# Editing a nanobody against an anti-sigma factor antagonist

The target was an anti-sigma factor antagonist from Thermomonosporaceae.

Target sequence: MTQMAASLEEAPQGRLRIHTEYAASCAVLHVHGEIDVLTADVLRERAASAAAPLARPRLVLDLDGVSFCDSSGLNALITVWKAARSRRGDMVVARPPEVCRRILARTGLDQHIGVSPTVAHALRRIASR

Starting nanobody, numbered sequentially along the chain: EVQLLESGGGEVQPGGSLRLSCAASGFTFSSYNLSWYRQAPGKQREWVSVILSSDFALYAESVKGRFTISRDNAKNTLYLQMSSLRAEDTAVYYCAKMNNGAGDWNPGSVDYWGQGTLVTVKP

Modelled complex:
Amino acid sequence: MTQMAASLEEAPQGRLRIHTEYAASCAVLHVHGEIDVLTADVLRERAASAAAPLARPRLVLDLDGVSFCDSSGLNALITVWKAARSRRGDMVVARPPEVCRRILARTGLDQHIGVSPTVAHALRRIASR
Amino acid sequence: EVQLLESGGGEVQPGGSLRLSCAASGFTFSSYNLSWYRQAPGKQREWVSVILSSDFALYAESVKGRFTISRDNAKNTLYLQMSSLRAEDTAVYYCAKMNNGAGDWNPGSVDYWGQGTLVTVKP
């Protein structure tokens, strides 16, 4: 109860909200709203902050609440993923809605970044790494 | 304003190599996804490869393992190193600046096209 393990951070005008929690030595980022050129920096900064206390940053990005994602959002996801892997960690996307799933599939990025249907599945997947 | 100028095309034997270059100007080069496309005679223009603004590269299945995309942000130049060339690689190759709002690599996702450079792989 006294441990602050989660936080909420918003981009300007409330277009992106992120709630961070820690589970099994992984950071879980629950993302709500739009990931685009105006909000991508907030996503990058929150992921870096969530990763900072972890020796090997294992990140689960829960995208269930995302309503929009374009190629700027895609680049933000890639940047977070590469940063985690550069520190011997990883990133898995959990629960992408159709809008996110479509861009990941059509660009072929889902062949490189792990995608899981649930947060629980993502946590098991990233823990085995 | 935006200019994309391809070079390096030519004739080559099967199994040979070529390096294409695309000199870019009129935009912040490092901030955009940049692609190569190609169009063979009588065919639709098809995506070959993209390098993301994050420097991550993706390839069409038909060229994976044979082509390498790269860029030099200091020189505002995009490259395509082609090796193990085959007759079916014969096409006009186009440099492209991708739309930031795109969700695929279809030609409709391109903001600006280069003029193209011809690559011919002799039988």

Every structure and binding outcome here was predicted by computer, and none was measured.

## Step 1: D104W

D104W, in the nanobody's CDR3 loop, was predicted to destabilize the complex severely. The original aspartate lay against target R106, a sensible pairing of a small, negative side chain with a positive one. With tryptophan there, the nanobody could not be placed on the target with confidence. Lost charge or added bulk could have been responsible. The starting design remained the running best.

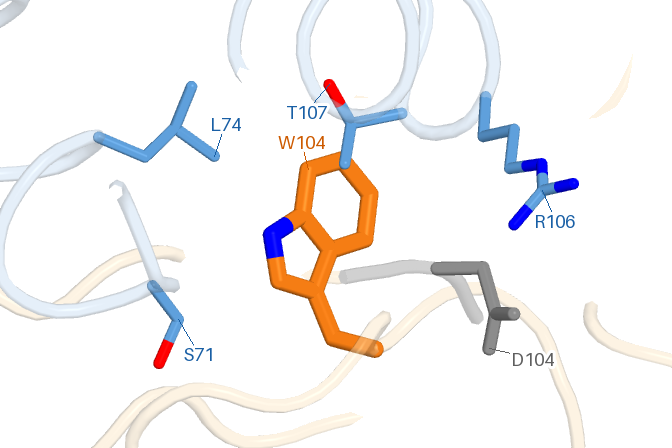
D104W is laid onto the earlier design's pose near target R106 and T107, with the old side chain in gray, the new one in orange and target residues in blue. Each close-up shows one of several predicted models, with close polar atoms joined by dashes; the discussion ignores those that don't recur across predictions.

## Step 2: G103I

Predicted affinity increased with G103I, also in CDR3. The glycine had only grazed target I103, R106 and T107, whereas isoleucine packed against target D70 and the target's own I103. A branched hydrocarbon side chain probably filled space that glycine left empty.

The loop's hydrogen bonds shifted too. Binder N99 gained a backbone hydrogen bond with target S71, while binder N100 gained one with target S72 and lost its backbone-to-backbone bond with S71. G103I was carried forward.

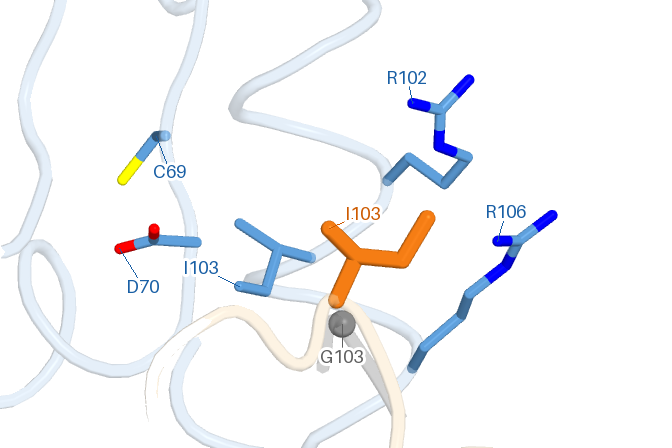
G103I is shown with target D70, I103 and R106.

## Step 3: L52D

In CDR2, L52D sharply decreased predicted affinity. Leucine had rested on I78, a hydrophobic residue in a target helix, and the variant had no reliable binding pose. Aspartate is costly to pull out of water, and an isoleucine offers its charge nothing in return, which may explain the loss. The edit was dropped.

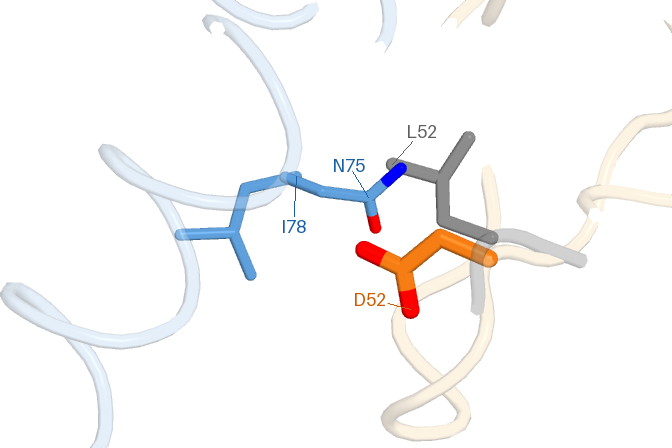
L52D is laid onto the earlier design's pose beside target N75 and I78.

## Step 4: N33S/D55S

The pair N33S/D55S was predicted to destabilize the complex greatly and was not kept. Binder N33, in CDR1, had hydrogen-bonded to target N75, while D55, in CDR2, only brushed target K82. No dependable pose emerged for the variant. Serine may have been too short to reach N75, but removing a negative charge near K82 could also have mattered.

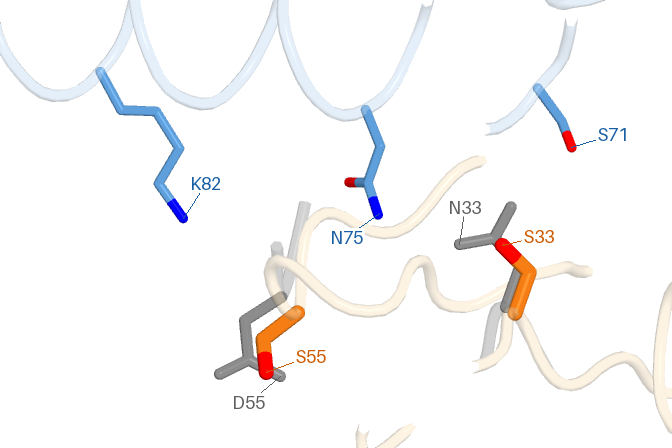
N33S/D55S appears with target S71, N75 and K82.

## Step 5: A102Y

A102Y brought a large decrease in predicted affinity. The backbone of this CDR3 alanine had hydrogen-bonded directly to the backbone of target S71, an arrangement that requires the chains to come close. Tyrosine may have been too large for that approach, although the variant's placement was too uncertain to show a clash. Alanine stayed.

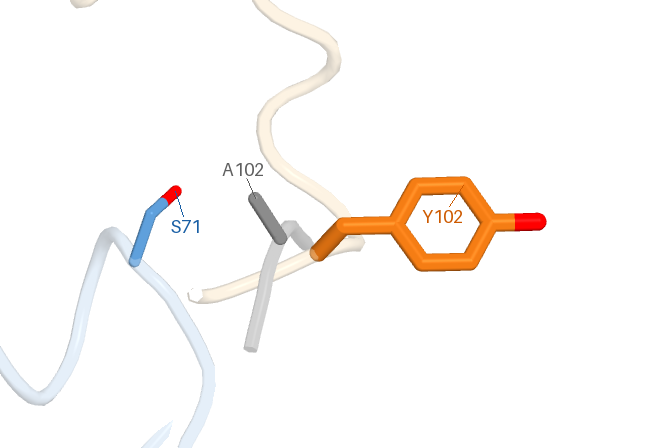
A102Y is shown next to target S71.

## Step 6: S54T/A102R

Predicted affinity fell steeply with S54T/A102R, and the running best was unchanged. Binder S54, in CDR2, had hydrogen-bonded to target N75, made backbone hydrogen bonds with N75 and K82, and touched I78. Threonine added a methyl group there, while arginine put a long, charged side chain at the close approach to target S71. Crowding at binder position 102 would agree with step 5, but there was no trustworthy pose, and neither edit was tested alone.

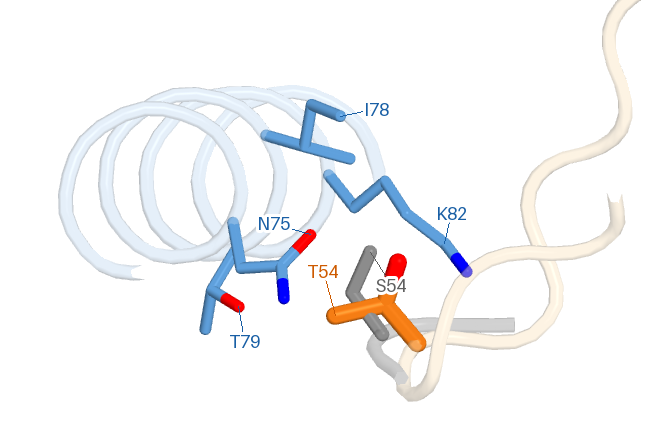
S54T is shown among target N75, I78, T79 and K82.

## Step 7: S53I/A102I

S53I/A102I was predicted to destabilize the complex strongly. Binder S53, in CDR2, had engaged target N75 through both side-chain and backbone hydrogen bonds, and isoleucine has no hydroxyl to offer. The other edit again enlarged the alanine beside target S71. Either change could have disrupted a close polar contact, and the variant had no well-defined placement. Both were discarded.

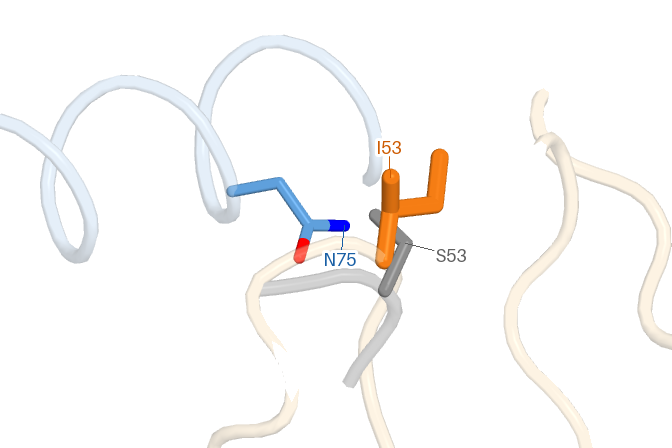
S53I appears beside target N75.

## Step 8: L52F/S54V

Together, L52F/S54V were predicted to stabilize the complex substantially. Where leucine had packed against target I78, phenylalanine covered both I78 and N75. Valine gave up serine's side-chain hydrogen bond and packed against the same target residues. Nearby, binder D55 gained a backbone hydrogen bond with target K82, and binder L58 met target H112.

The larger nonpolar surface probably fitted this helix face more snugly. This step alone could not divide the credit, and both edits joined G103I in the running best.

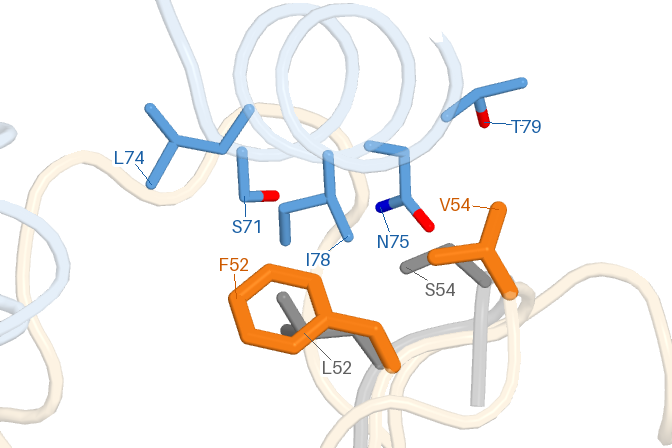
L52F/S54V is shown with target L74, N75, I78 and T79.

## Step 9: F56W/G101M

With F56W/G101M, predicted affinity decreased markedly. In CDR2, tryptophan touched the same target residues as phenylalanine had: I78, W81, L109 and H112. In CDR3, methionine only skimmed target D70 and S71, as glycine had. The hydrogen bonds around S71 rearranged, and binder framework residue K64 lost its bond to target Q111.

The extra bulk thus found no new partners and may have strained the fit, though the contacts did not reveal which edit was responsible. Neither was kept.

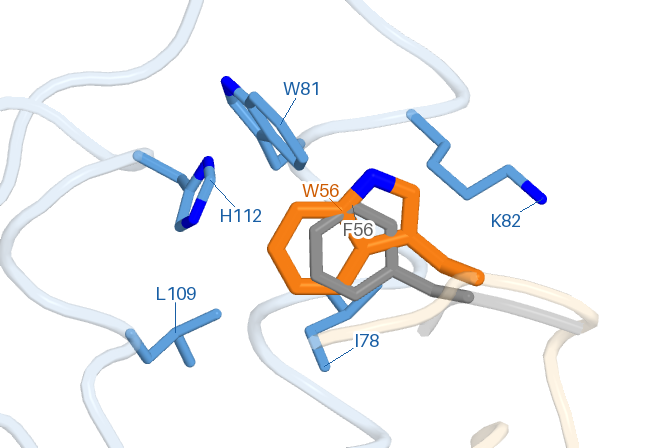
F56W is shown amid target I78, W81, L109 and H112.

## Step 10: V54N

V54N was predicted to destabilize the complex. Valine had packed against target N75 and I78. Asparagine kept the I78 contact and formed hydrogen bonds with target T79 and the N75 backbone. It also made a backbone hydrogen bond with target K82, while binder D55 lost its own. Polar groups must give up bonds to water when buried, so the new bonds may not have repaid that cost. Valine was retained.

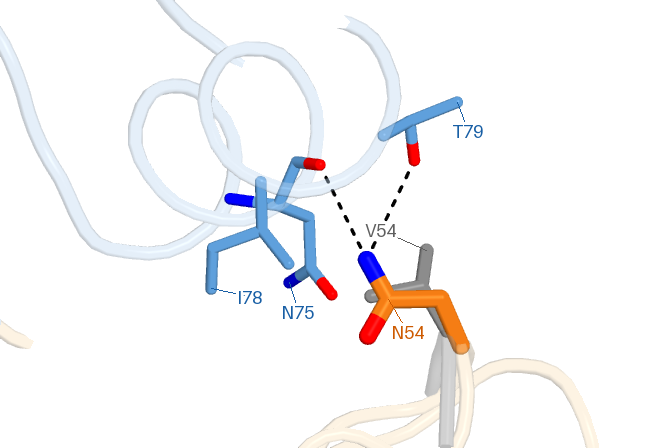
V54N appears with target N75, I78 and T79.

## Step 11: N100R

The CDR3 edit N100R increased predicted affinity and entered the running best. Arginine made the same backbone hydrogen bonds with target S71 and S72 as asparagine had, so its own contacts did not explain the gain.

Elsewhere, binder L58 picked up target T107 and G108, binder A102 added a backbone hydrogen bond with target S71, and binder I103 lost contact with target I103. A small change in how the nanobody sat may have helped.

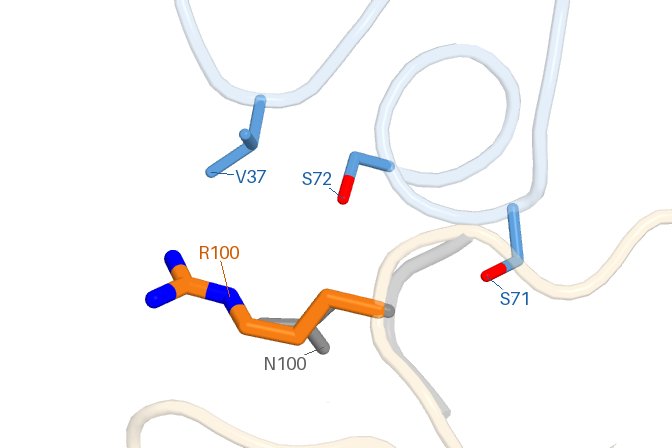
N100R is shown near target V37, S71 and S72.

## Step 12: F56I

A large drop in predicted affinity followed F56I, which was rejected. Phenylalanine had spanned target I78, W81, L109 and H112, but isoleucine reached only I78 and W81. Binder S53 and V54 also lost backbone hydrogen bonds with target N75. Being hydrophobic was apparently not enough here: the patch seemed to need the reach of a flat ring.

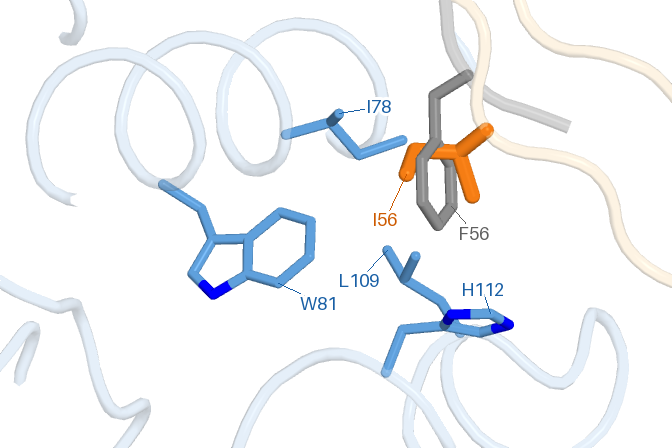
F56I is shown with target I78, W81, L109 and H112.

## Step 13: F52L

Restoring the original leucine with F52L was predicted to destabilize the complex considerably. In the running best, phenylalanine lay against target L74, N75 and I78. Leucine made only glancing contact with N75 and I78, and binder S53 and V54 again lost backbone hydrogen bonds with N75.

This reversal isolated one of the edits from step 8 and showed that F52 mattered in its own right, perhaps by also steadying its CDR2 neighbors. Phenylalanine stayed.

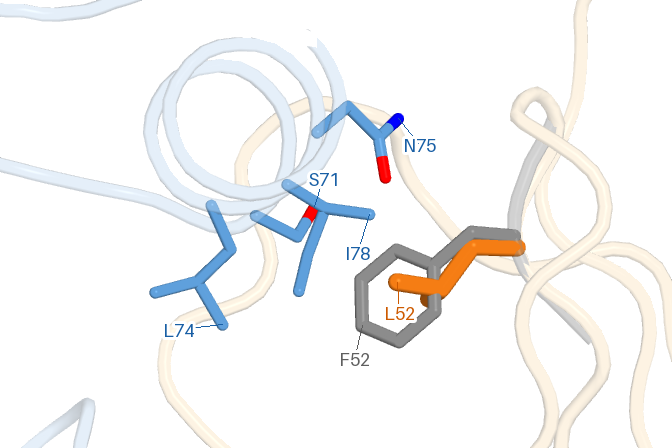
F52L appears alongside target L74, N75 and I78.

## Step 14: W105L

Predicted affinity decreased sharply with W105L. The CDR3 tryptophan had both packed against target T107 and hydrogen-bonded to its backbone. Leucine preserved the packing but not the bond, having no counterpart to the indole NH. Binder L58 also lost target G108 and H112, suggesting that the effect spread beyond CDR3. The edit was set aside.

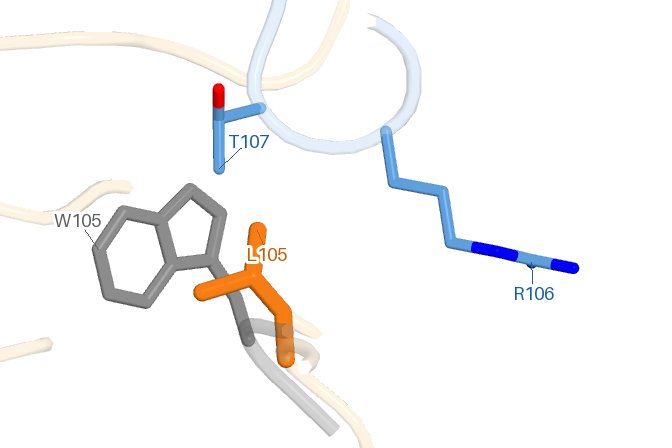
W105L is shown beside target R106 and T107.

## Step 15: L58F/I103V

L58F/I103V lowered predicted affinity and was not carried forward. Binder L58, in CDR2, had contacted target T107, G108, L109 and H112, and phenylalanine kept all but H112. In CDR3, valine retained isoleucine's contact with target D70 and added target F68.

Other changes were mixed: binder R100 reached target V37, for example, but binder F56 lost target L109 and binder K64 lost its bond to target Q111. The new ring may have disturbed its neighbors, but the loss could not be assigned to either edit.

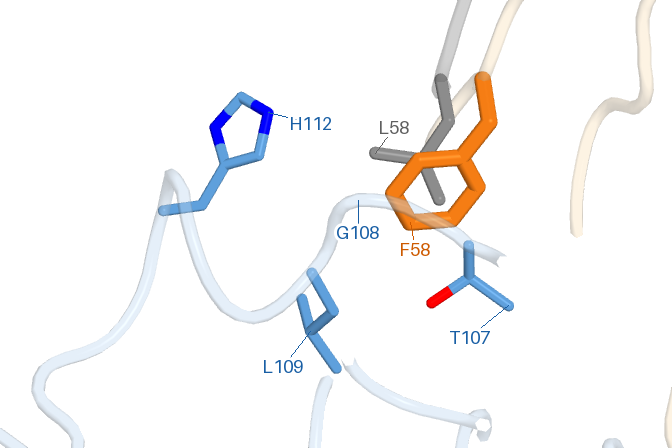
L58F is shown with target T107, G108, L109 and H112.

## Step 16: I103W

I103W was predicted to destabilize the complex heavily. The side chain exchanged its contact with target D70 for one with target I103. Meanwhile, binder S53 and V54 lost backbone hydrogen bonds with target N75, and binder L58 left target T107. Since isoleucine had improved on glycine, this site seemed to reward moderate bulk, with tryptophan large enough to shift the rest of the interface. Isoleucine remained.

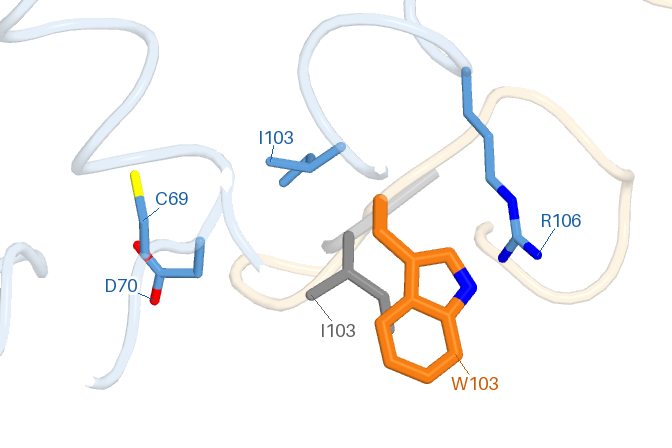
Binder edit I103W is shown near target D70, I103 and R106.

## Step 17: N33F/A102R

N33F/A102R caused a steep decrease in predicted affinity, and both edits were dropped. Phenylalanine replaced the hydrogen bond to target N75 with packing against target S71, L74 and N75, while binder F52 lost its own N75 contact. Arginine gave up alanine's backbone bonds with target S71 and found no lasting partner. Competition between the rings and crowding at binder position 102 were both plausible causes.

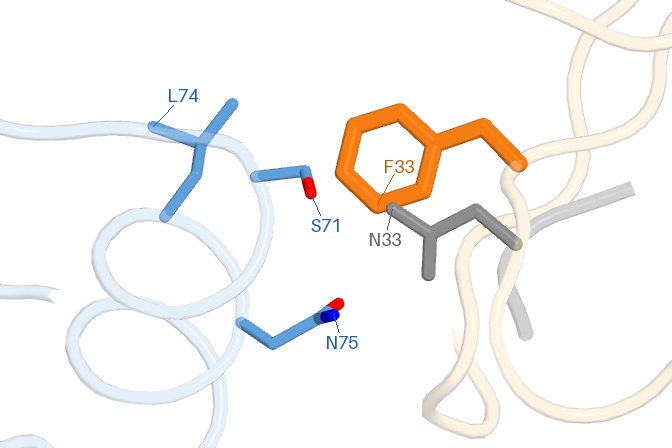
N33F appears with target S71, L74 and N75.

## Step 18: W105T

W105T was predicted to destabilize the complex greatly, leaving the running best in place. Threonine lost both the packing and the hydrogen bond at target T107 and merely brushed target R106. Binder F52, S53 and V54 also lost contacts with target N75. Threonine can donate a hydrogen bond but was probably too short to do so here. Taken with step 14, this suggested that the position needed tryptophan's combination of reach, surface and a donor.

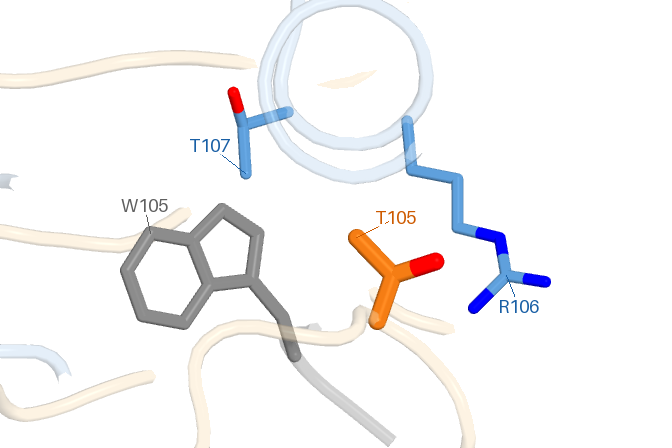
W105T is shown next to target R106 and T107.

## The resulting design: L52F/S54V/N100R/G103I

The best design overall carried L52F/S54V/N100R/G103I. Its predicted affinity was far higher than that of the start, and its interface was modelled with confidence.

Final sequence: EVQLLESGGGEVQPGGSLRLSCAASGFTFSSYNLSWYRQAPGKQREWVSVIFSVDFALYAESVKGRFTISRDNAKNTLYLQMSSLRAEDTAVYYCAKMNRGAIDWNPGSVDYWGQGTLVTVKP

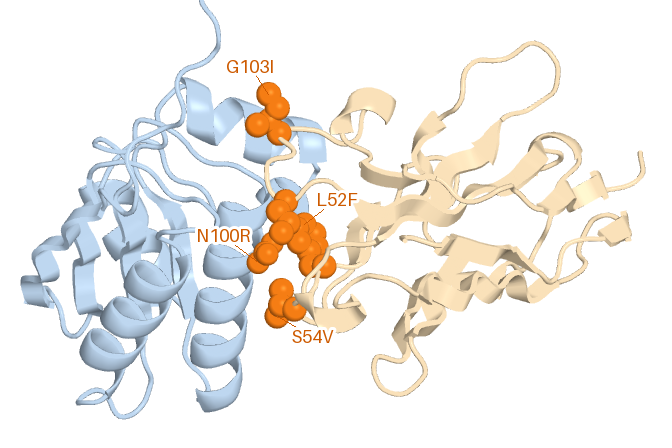
The whole final complex is shown with the target in pale blue, the binder in pale orange and the side chains that differ from the start as orange spheres.

## What this target wants from a binder

The predictions favored a closely fitted hydrophobic CDR2. Phenylalanine suited binder position 52, over target L74, N75 and I78, and position 56, across target I78, W81, L109 and H112. Smaller aliphatic residues did much worse at both. Valine was preferred to asparagine at binder position 54, and L58 extended the packing to target T107 and G108. Beside this surface, binder N33 and S53 supplied hydrogen bonds to target N75, although neither was edited alone.

In CDR3, the predictions favored backbone hydrogen bonds with target S71 and S72, with arginine at binder position 100 and a small alanine at 102. They also favored a medium-sized isoleucine at 103, aspartate at 104 beside target R106, and tryptophan at 105 against target T107.

The changes to avoid, on these predictions, were a negative charge at binder position 52, a bulky residue at 102, tryptophan at 103 or 104, and a smaller side chain at 105.